Designing a minibinder against a Methanolobus DUF4258 protein

The target is a DUF4258 domain-containing protein from Methanolobus.

Target sequence: MGKSDLKHIQDMIIQDKFIVSDHARTRMFQRNVTTDELIKAVNNSSIIEEYPDDRPCPSVLLLGFVNNEAFHVVVADCTDHARIITVYYPAKDKWIENKIRVDDK

Starting binder: DMTVRIFDDDDERDYLVEYKGKTYSFIQDKENGRWRVYADTDERIPLYEFDRDLSLPDMLEISDFLANQ

Predicted structure:
């Protein structure tokens, strides 16, 4: 089973059972997003894409909000911890309503 | 085998690349085309150790793959 459970991910984040990748940490610094804002975004989010075959752990794309702005979080569900892979404010030309990916041919 | 997933911020493009069982973040600045690269493994890896662990032949192989995406 590669399907991720949003509630489980959120529980791990609340319990401080997560790691932020170096890339995600750098991006958060560049975008002035605090760890507390990241936690709040994940706690008020929905899964908009699933990546059950990702290694070493399956991952999902979450749509959440930082200061009322749509914010995307890619998080791996490693069962006993979560790993924040990347974060970003979704580019307007790549996403419909911040949740449906647009092919760019 | 190599696979990639792409995520777009207004200013940068994230390429999440699976290569030889490891995941790397290849980040391209959209204005100037410059790259930065991070390893993303099960273990916490400082940025400076990442730079030492990915060989030039590996970088060239991944770079060529990304150019065709």
């Amino acid at each position: 089973m590669g399907k991720s459970d949003l509630k489980h991910i959120q529980d791990m984040i609340i319990q401080d059972k997560f790691i932020v990748s170096d890339h995600a940490r750098t991006r958060m610094f560049q975008r002035n997003v605090t760890t507390d804002e990241l936690i709040k975004a994940v706690n008020n989010s929905s899964i908009i894409e699933e990546y059950p075959d990702d290694r070493p752990c399956p991952s999902v794309l979450l749509l959440g909000f930082v200061n009322n702005e749509a914010f995307h979080v890619v998080v791996a569900d490693c069962t006993d911890h979560a790993r924040i892979i990347t974060v970003y404010y979704p580019a307007k030309d790549k996403w419909i309503e911040n949740k449906i990916r647009v092919d760019d041919k | 085998d190599m696979t990639v997933r792409i995520f777009d911020d207004d200013d940068e493009r994230d390429y999440l690349v699976e290569y030889k069982g490891k995941t790397y973040s290849f980040i391209q600045d959209k204005e100037n085309g410059r790259w930065r690269v991070y390893a993303d493994t099960d273990e916490r890896i400082p940025l400076y150790e990442f730079d030492r662990d990915l060989s030039l032949p590996d970088m060239l192989e991944i770079s060529d793959f990304l150019a065709n995406q």

All structures and binding outcomes here are predictions from modeled complexes, not measurements.

1. Problem: The binder's Asp8 hydrogen-bonds backbone to backbone with target Ala91 and touches Lys94. Binder Arg13 also lies near that lysine, Asp42 meets target Pro56, and Pro46 has no lasting contact. What happens to predicted affinity with D8V, R13W, D42Y and P46R? Solution: It falls sharply. No reliable complex emerges, so the cause is unclear.

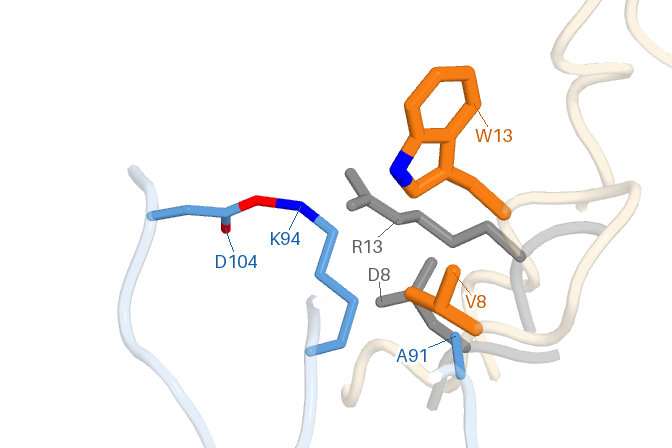
D8V and R13W near target Ala91, Lys94 and Asp104, with old side chains gray, new ones orange and target residues blue. In every panel, a dashed line is a polar contact in that particular model; the description keeps to bonds found in a majority of the models.

2. Problem: Binder Arg5 rests on target Tyr51 and pairs with Asp54, Ile6 bonds to target Arg101's backbone region or side chain through a backbone hydrogen bond, Asp9 engages target Arg31 and Tyr88, and Leu47 is free. Do R5F, I6W, D9Y and L47K weaken or strengthen the modeled association? Solution: They weaken it greatly, leaving the placement uncertain. Removing salt-bridging charges may contribute.

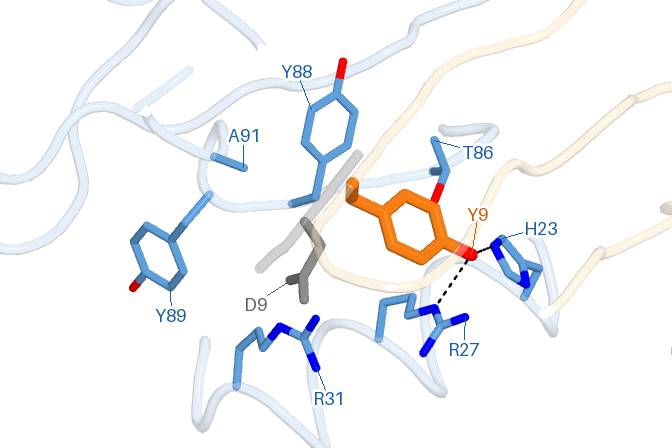
D9Y with target residues including Arg27, Arg31 and Tyr88.

3. Problem: Binder Asp8 contacts target Ala91 and Lys94, Ile27 leans on target His23, Arg36 sits near the like-charged target Arg27, and Glu43 has no steady partner. What is the expected affinity change for D8L, I27T, R36E and E43Q? Solution: A large decrease. Without a trustworthy structure, no single substitution can be blamed.

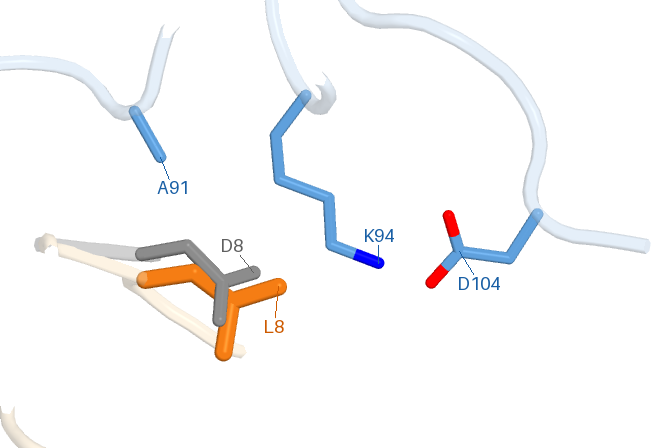
D8L beside target Ala91, Lys94 and Asp104.

4. Problem: Binder Ala39 sits in a loop with no stable target contact. Evaluate the effect of A39N on predicted affinity. Solution: Affinity increases, and this variant becomes the incumbent. Asn39 makes no stable contact either, but the binder shifts. Its Asp9, Arg36 and Asp42 gain contacts with target Arg27, His23 and Ser21, respectively, while its Asp8, Glu12 and Ser25 lose those with Ala91, Arg31 and His23. The benefit seems indirect, perhaps through loop shape.

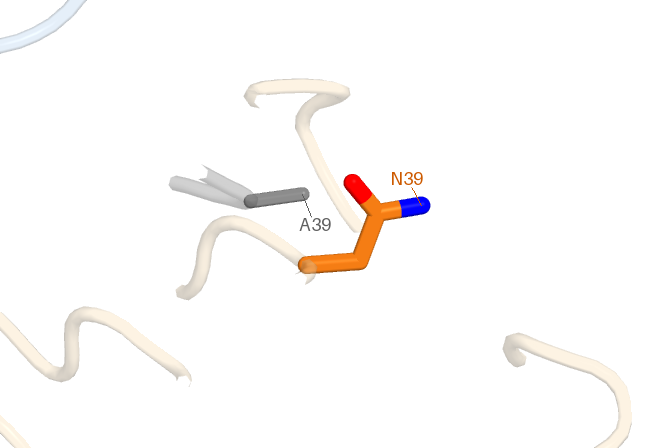
A39N, with no target residue close enough to draw.

5. Problem: Binder Phe7 nestles among target Tyr51, Leu61, Val74 and Tyr88. Binder Asp14 hydrogen-bonds to target His23 and Thr86 and forms a salt bridge with Arg27. Would swapping the incumbent for the F7Y, D14Y variant improve predicted binding? Solution: No, it's a major setback. Tyr7 hydrogen-bonds to target Tyr51 but leaves Leu61, and Tyr14 lies against target His23, Ile85 and Thr86 without the aspartate's polar bonds. Losing those bonds is a plausible cause, though the substitutions are not separated.

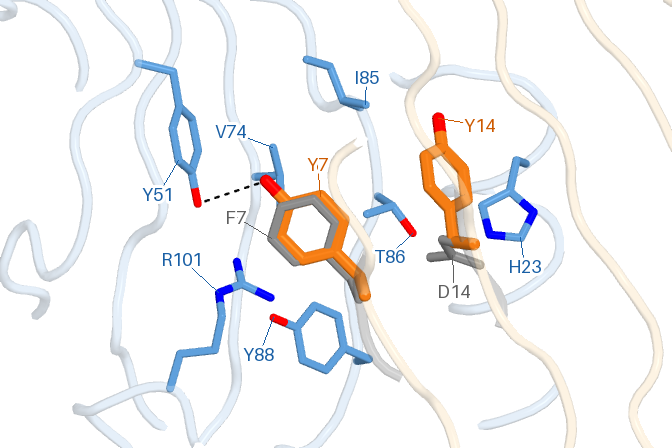
F7Y and D14Y among target His23, Tyr51, Val74, Ile85, Thr86 and Tyr88.

6. Problem: Binder Asp8 touches target Lys94, Asp14 bonds to target His23, Arg27 and Thr86, Ile27 also meets His23, and Asp40 has no steady contact. What happens to computed affinity with D8Q, D14Y, I27E and D40W? Solution: It drops steeply, with no dependable binding arrangement. Replacing Asp14 is again a suspect, but only one of several.

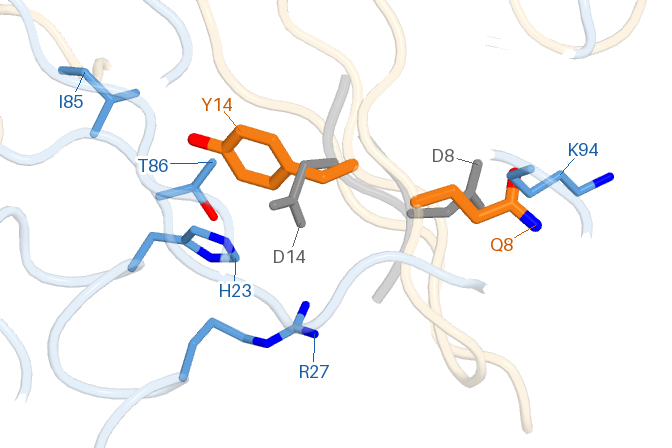
D14Y and D8Q with target His23, Arg27, Ile85, Thr86 and Lys94.

7. Problem: Binder Glu12 forms a salt bridge with target Arg27. Does E12W weaken or strengthen the predicted association? Solution: It weakens it greatly. Trp12 spreads over target His23, Arg27 and Gln30, and binder Asp9 stops resting against Arg27. Broad aromatic contact is apparently a poor substitute for negative charge beside this arginine.

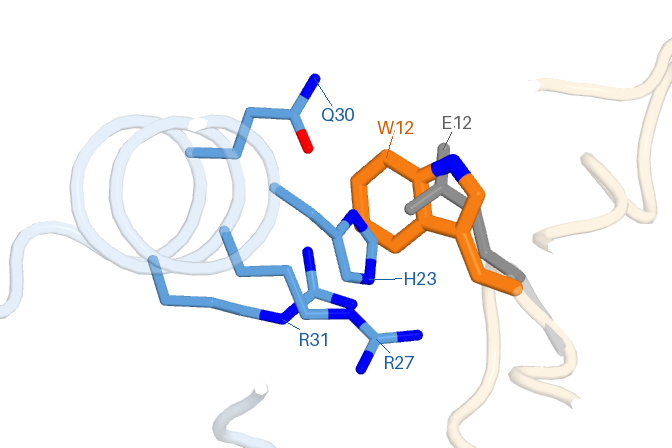
E12W near target His23, Arg27, Gln30 and Arg31.

8. Problem: Binder Arg5 lies against target Tyr51 and pairs with Asp54. What is the expected affinity change for R5F alone? Solution: A large decrease, with no reliable placement of the binder. Phenylalanine could stack with a tyrosine but offers an aspartate neither charge nor a hydrogen bond, which may explain the loss.

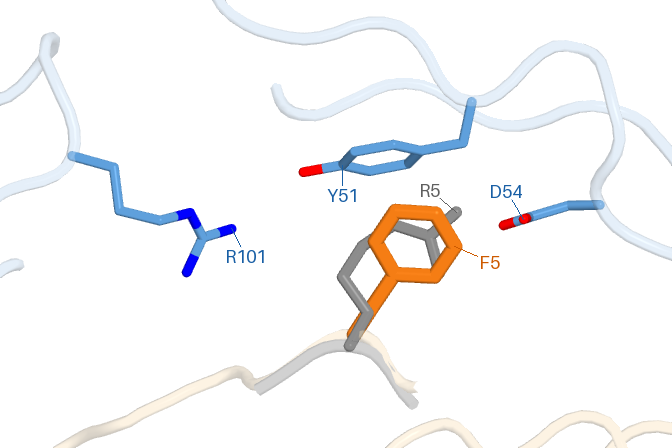
R5F laid onto the earlier design's pose, with target Tyr51, Asp54 and Arg101.

9. Problem: Binder Glu18 grazes target Asp53 and Arg55, and Gly21 only brushes Arg55. Evaluate the effect of E18Q and G21E on modeled affinity. Solution: Affinity increases, and both substitutions join the incumbent. Gln18 rests against target Asp54 and hydrogen-bonds to the Arg55 backbone. Glu21 settles against Arg55, and binder Thr23 gains a backbone-to-backbone bond with it. Moving negative charge away from the target's aspartates and toward its arginine may help, though neither substitution is tested alone.

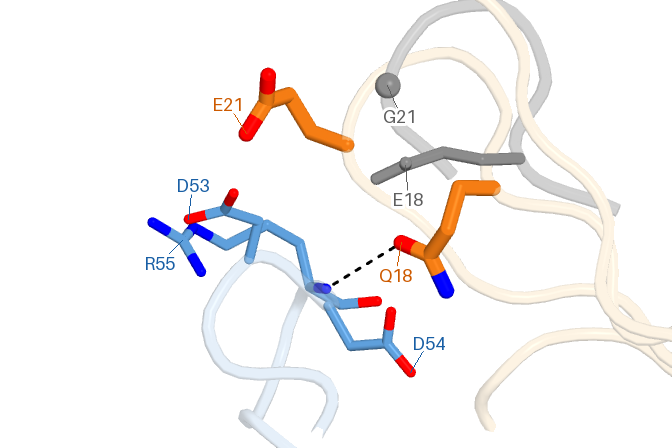
E18Q and G21E beside target Asp53, Asp54 and Arg55.

10. Problem: Binder Asp10 skims target Arg31, Asp14 bonds to target His23, Arg27 and Thr86, Glu21 meets target Arg55, and Ile27 meets His23. Would the D10A, D14N, E21D, I27T variant improve on the incumbent's predicted binding? Solution: No, it's a severe setback. Ala10 has no steady contact, while Asp21 and Thr27 keep their partners. Asn14 still bonds to target His23 but loses Thr86 and Arg27, suggesting that aspartate's shape without its charge is not enough, although the other substitutions may contribute.

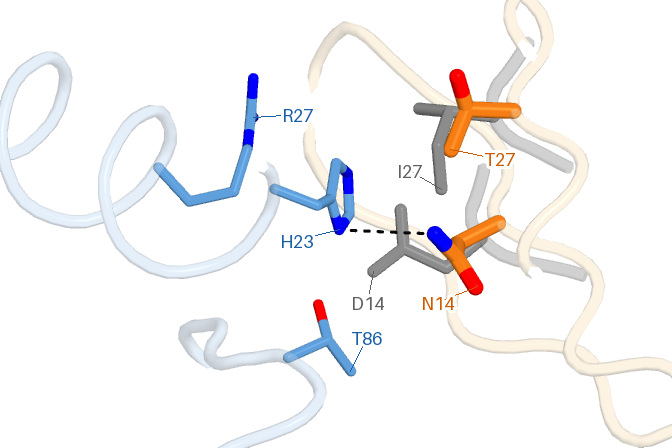
D14N and I27T with target His23, Arg27 and Thr86.

11. Problem: Binder Asp14 links target His23, Arg27 and Thr86. What happens to predicted affinity when D14I is introduced alone? Solution: It falls. Ile14 touches target His23 but can make none of the side-chain polar bonds. Binder Asp10 and Asp11 gain salt bridges to target Arg31 and Arg27, respectively, which apparently do not make up the difference.

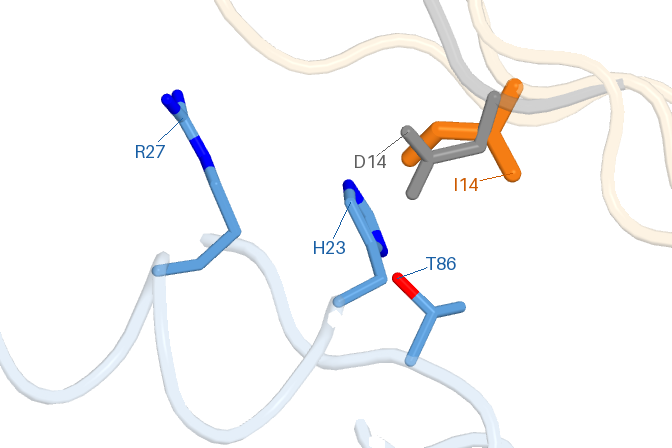
D14I beside target His23, Arg27 and Thr86.

12. Problem: Binder Arg5 engages target Tyr51 and Asp54, and Glu12 pairs with target Arg27. Do R5H and E12D weaken or strengthen the modeled association? Solution: They do neither, and the incumbent stays. His5 still lies against target Tyr51 and hydrogen-bonds to Asp54, while Asp12 keeps the salt bridge. Both positions seem to tolerate changes that preserve a polar link to the same partner.

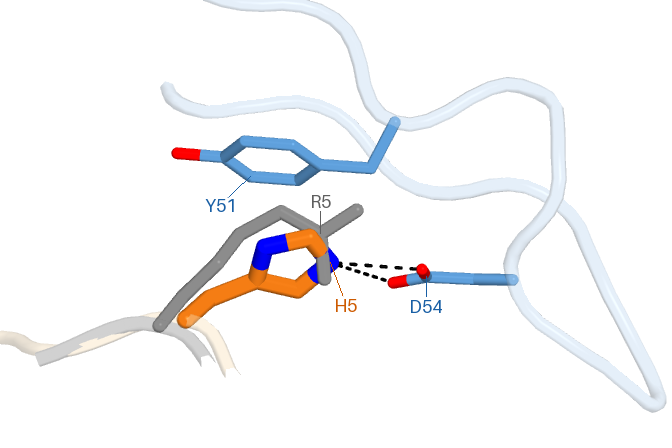
R5H with target Tyr51 and Asp54.

13. Problem: Binder Thr23 hydrogen-bonds to the backbone of target Arg55, Thr41 grazes target Arg83, Asp42 touches target Ser21 and pairs with Arg83, and Leu66 has no steady contact. What is the expected affinity change for T23S, T41K, D42G and L66I? Solution: An increase, and all four enter the incumbent. Ser23 preserves the bonds to target Arg55, and Ile66 stays off the interface. Lys41 makes a backbone hydrogen bond with target Arg83, Gly42 bonds backbone to backbone with target Asp22, and binder Leu16 reaches target Val74. Glycine's flexibility may let the loop fit more closely, but the credit belongs to the set.

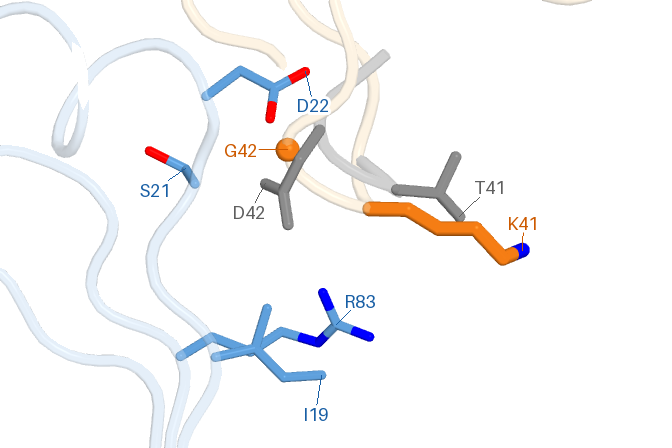
D42G and T41K near target Ile19, Ser21, Asp22 and Arg83.

14. Problem: Binder Arg5 engages target Tyr51 and Asp54, Asp8 touches target Lys94, Gly42 bonds to the backbone of target Asp22, and Gln69 is free. Evaluate the effect of R5Y, D8Y, G42R and Q69E on predicted affinity. Solution: Affinity decreases heavily, and the complex cannot be modeled with confidence. The result echoes R5F, but its cause is unresolved.

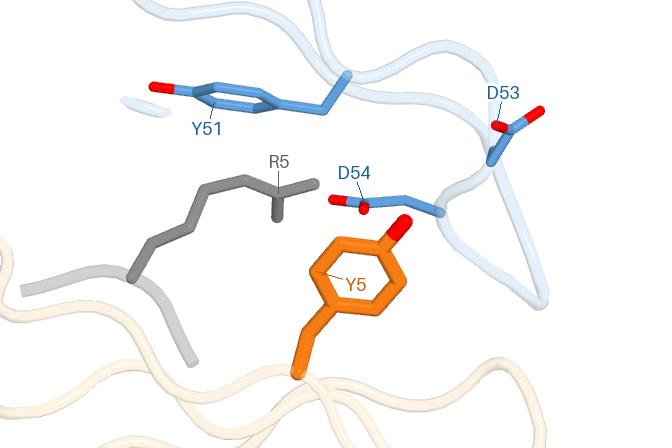
R5Y laid onto the earlier design's pose, with target Tyr51, Asp53 and Asp54.

15. Problem: Binder Asp14 hydrogen-bonds to target His23 and Thr86 and pairs with Arg27. Would swapping the incumbent for the D14E variant improve predicted binding? Solution: No, it's a large setback, even though Glu14 keeps those bonds. Elsewhere, binder Leu16 leaves target Val74, Ser23 loses a bond to target Arg55, and Arg36 comes near the like-charged target Arg27. The extra methylene may displace the surrounding interface, implying that length matters as well as charge.

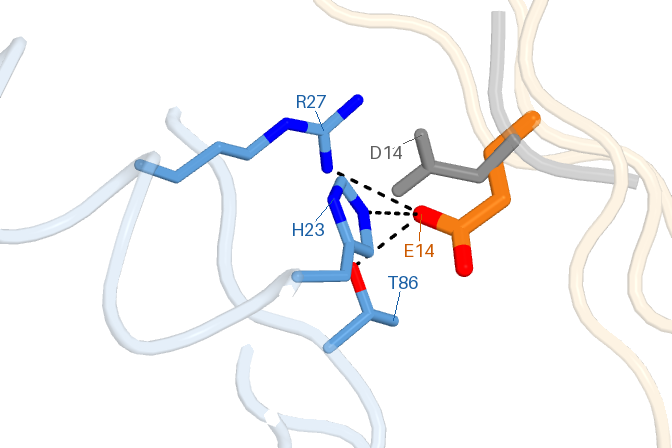
D14E with target His23, Arg27 and Thr86.

16. Problem: Binder Lys22 makes only glancing contact with target Arg55. What happens to computed affinity with K22R? Solution: It holds steady, and the substitution is not kept. Arg22 is just as marginal, so exchanging one positive side chain for another here probably matters little.

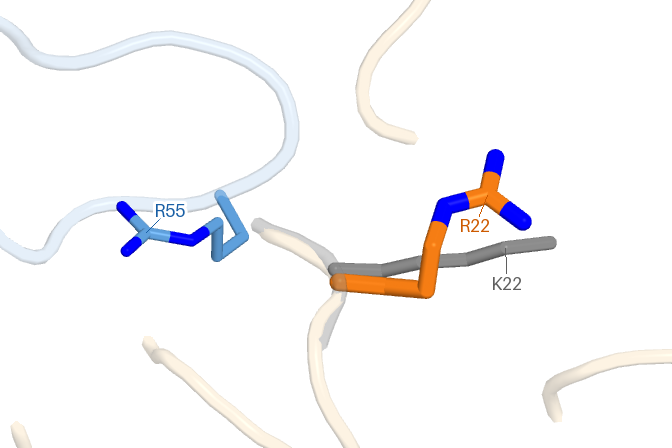
K22R near target Arg55.

17. Problem: Binder Asp14 bonds to target His23, Arg27 and Thr86, Leu16 sits against target Val74 and Ile85, and Arg36 and Arg44 skim target His23 and Asp22, respectively. Do D14S, L16F, R36Q and R44K weaken or strengthen the predicted association? Solution: They weaken it greatly. Ser14 hardly reaches target His23, Phe16 keeps only Ile85, Gln36 has no steady partner, and Lys44 gains a backbone hydrogen bond with target Asp22. Binder Phe7 also loses target Leu61. Both the polar network and the hydrophobic fit loosen, and either could contribute.

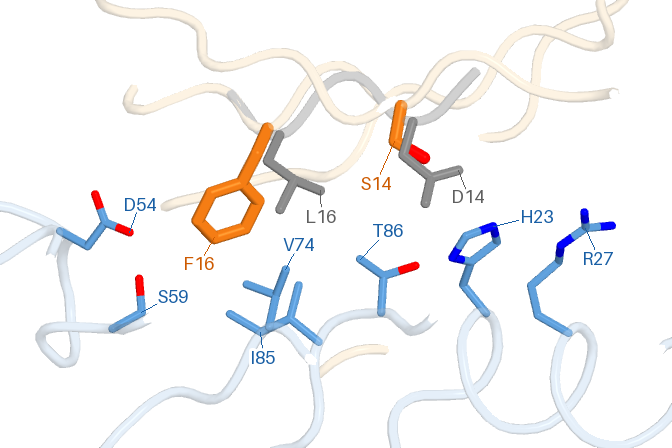
L16F and D14S with target residues including His23, Arg27, Val74, Ile85 and Thr86.

18. Problem: Binder Asp14 links target His23, Arg27 and Thr86, while Ile27 leans on His23. What is the expected affinity change for D14I and I27V? Solution: A decrease. Val27 retains its contact, and Ile14 touches target His23 and Tyr88 without polar bonds. The resemblance to D14I alone points to the missing aspartate.

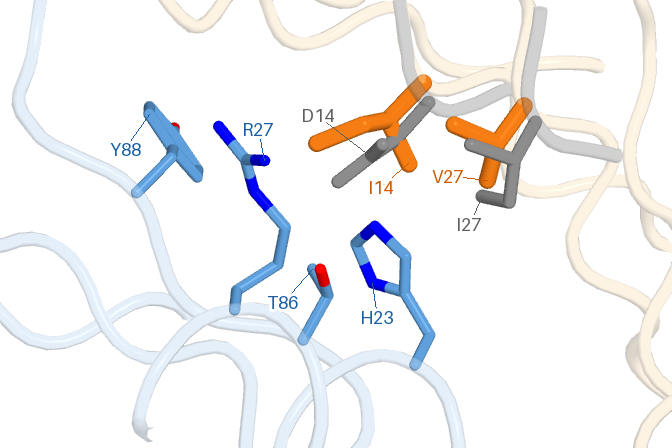
D14I and I27V with target His23, Arg27, Thr86 and Tyr88.

19. Problem: Binder Asp9 forms salt bridges with target Arg27 and Arg31. Evaluate the effect of D9S on predicted affinity. Solution: Affinity decreases. Ser9 rests against target Tyr88 instead, and binder Ser23 loses a bond to target Arg55. A small neutral side chain presumably cannot replace a carboxylate facing these arginines.

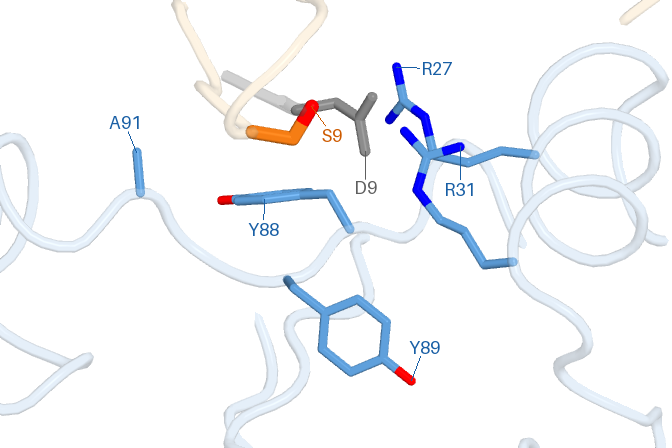
D9S with target residues including Arg27, Arg31 and Tyr88.

The best design overall is variant 13, which carries A39N, E18Q, G21E, T23S, T41K, D42G and L66I. It has a confidently modeled interface and is predicted to bind far better than the starting binder.

Final binder: DMTVRIFDDDDERDYLVQYKEKSYSFIQDKENGRWRVYNDKGERIPLYEFDRDLSLPDMLEISDFIANQ

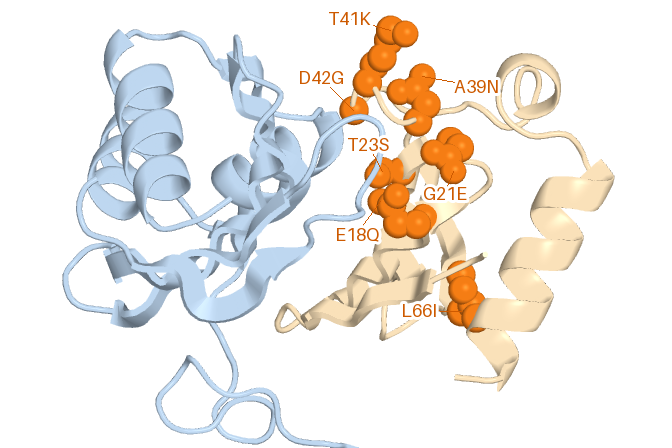
The final complex, with the target pale blue, the binder pale orange and side chains that differ from the start as orange spheres.

So what does this target want? The predictions favor acidic side chains facing the helix that carries its His23, Arg27 and Arg31. Binder position 14 is the most demanding: every variant replacing that aspartate fares worse, even with glutamate. Position 9 favors aspartate over serine, and position 12 appears to accept either acid but not tryptophan.

Beside this charged patch, the best model sets binder Phe7 among target Tyr51, Leu61, Val74 and Tyr88, and binder Leu16 against Val74 and Ile85, though neither position is varied alone. Binder position 5 seems to need a side chain that can both lie against target Tyr51 and bond to Asp54, such as arginine or histidine.

At the edges, the predictions favor binder Gln18, Glu21 and Ser23 along the target's Arg55 loop, backbone hydrogen bonds from binder Lys41 and Gly42 to target Arg83 and Asp22, and an asparagine at binder position 39 that seems to act indirectly. They argue against trading salt bridges for bulky aromatic contact, removing the acids that face the arginines, or lengthening the binder's Asp14.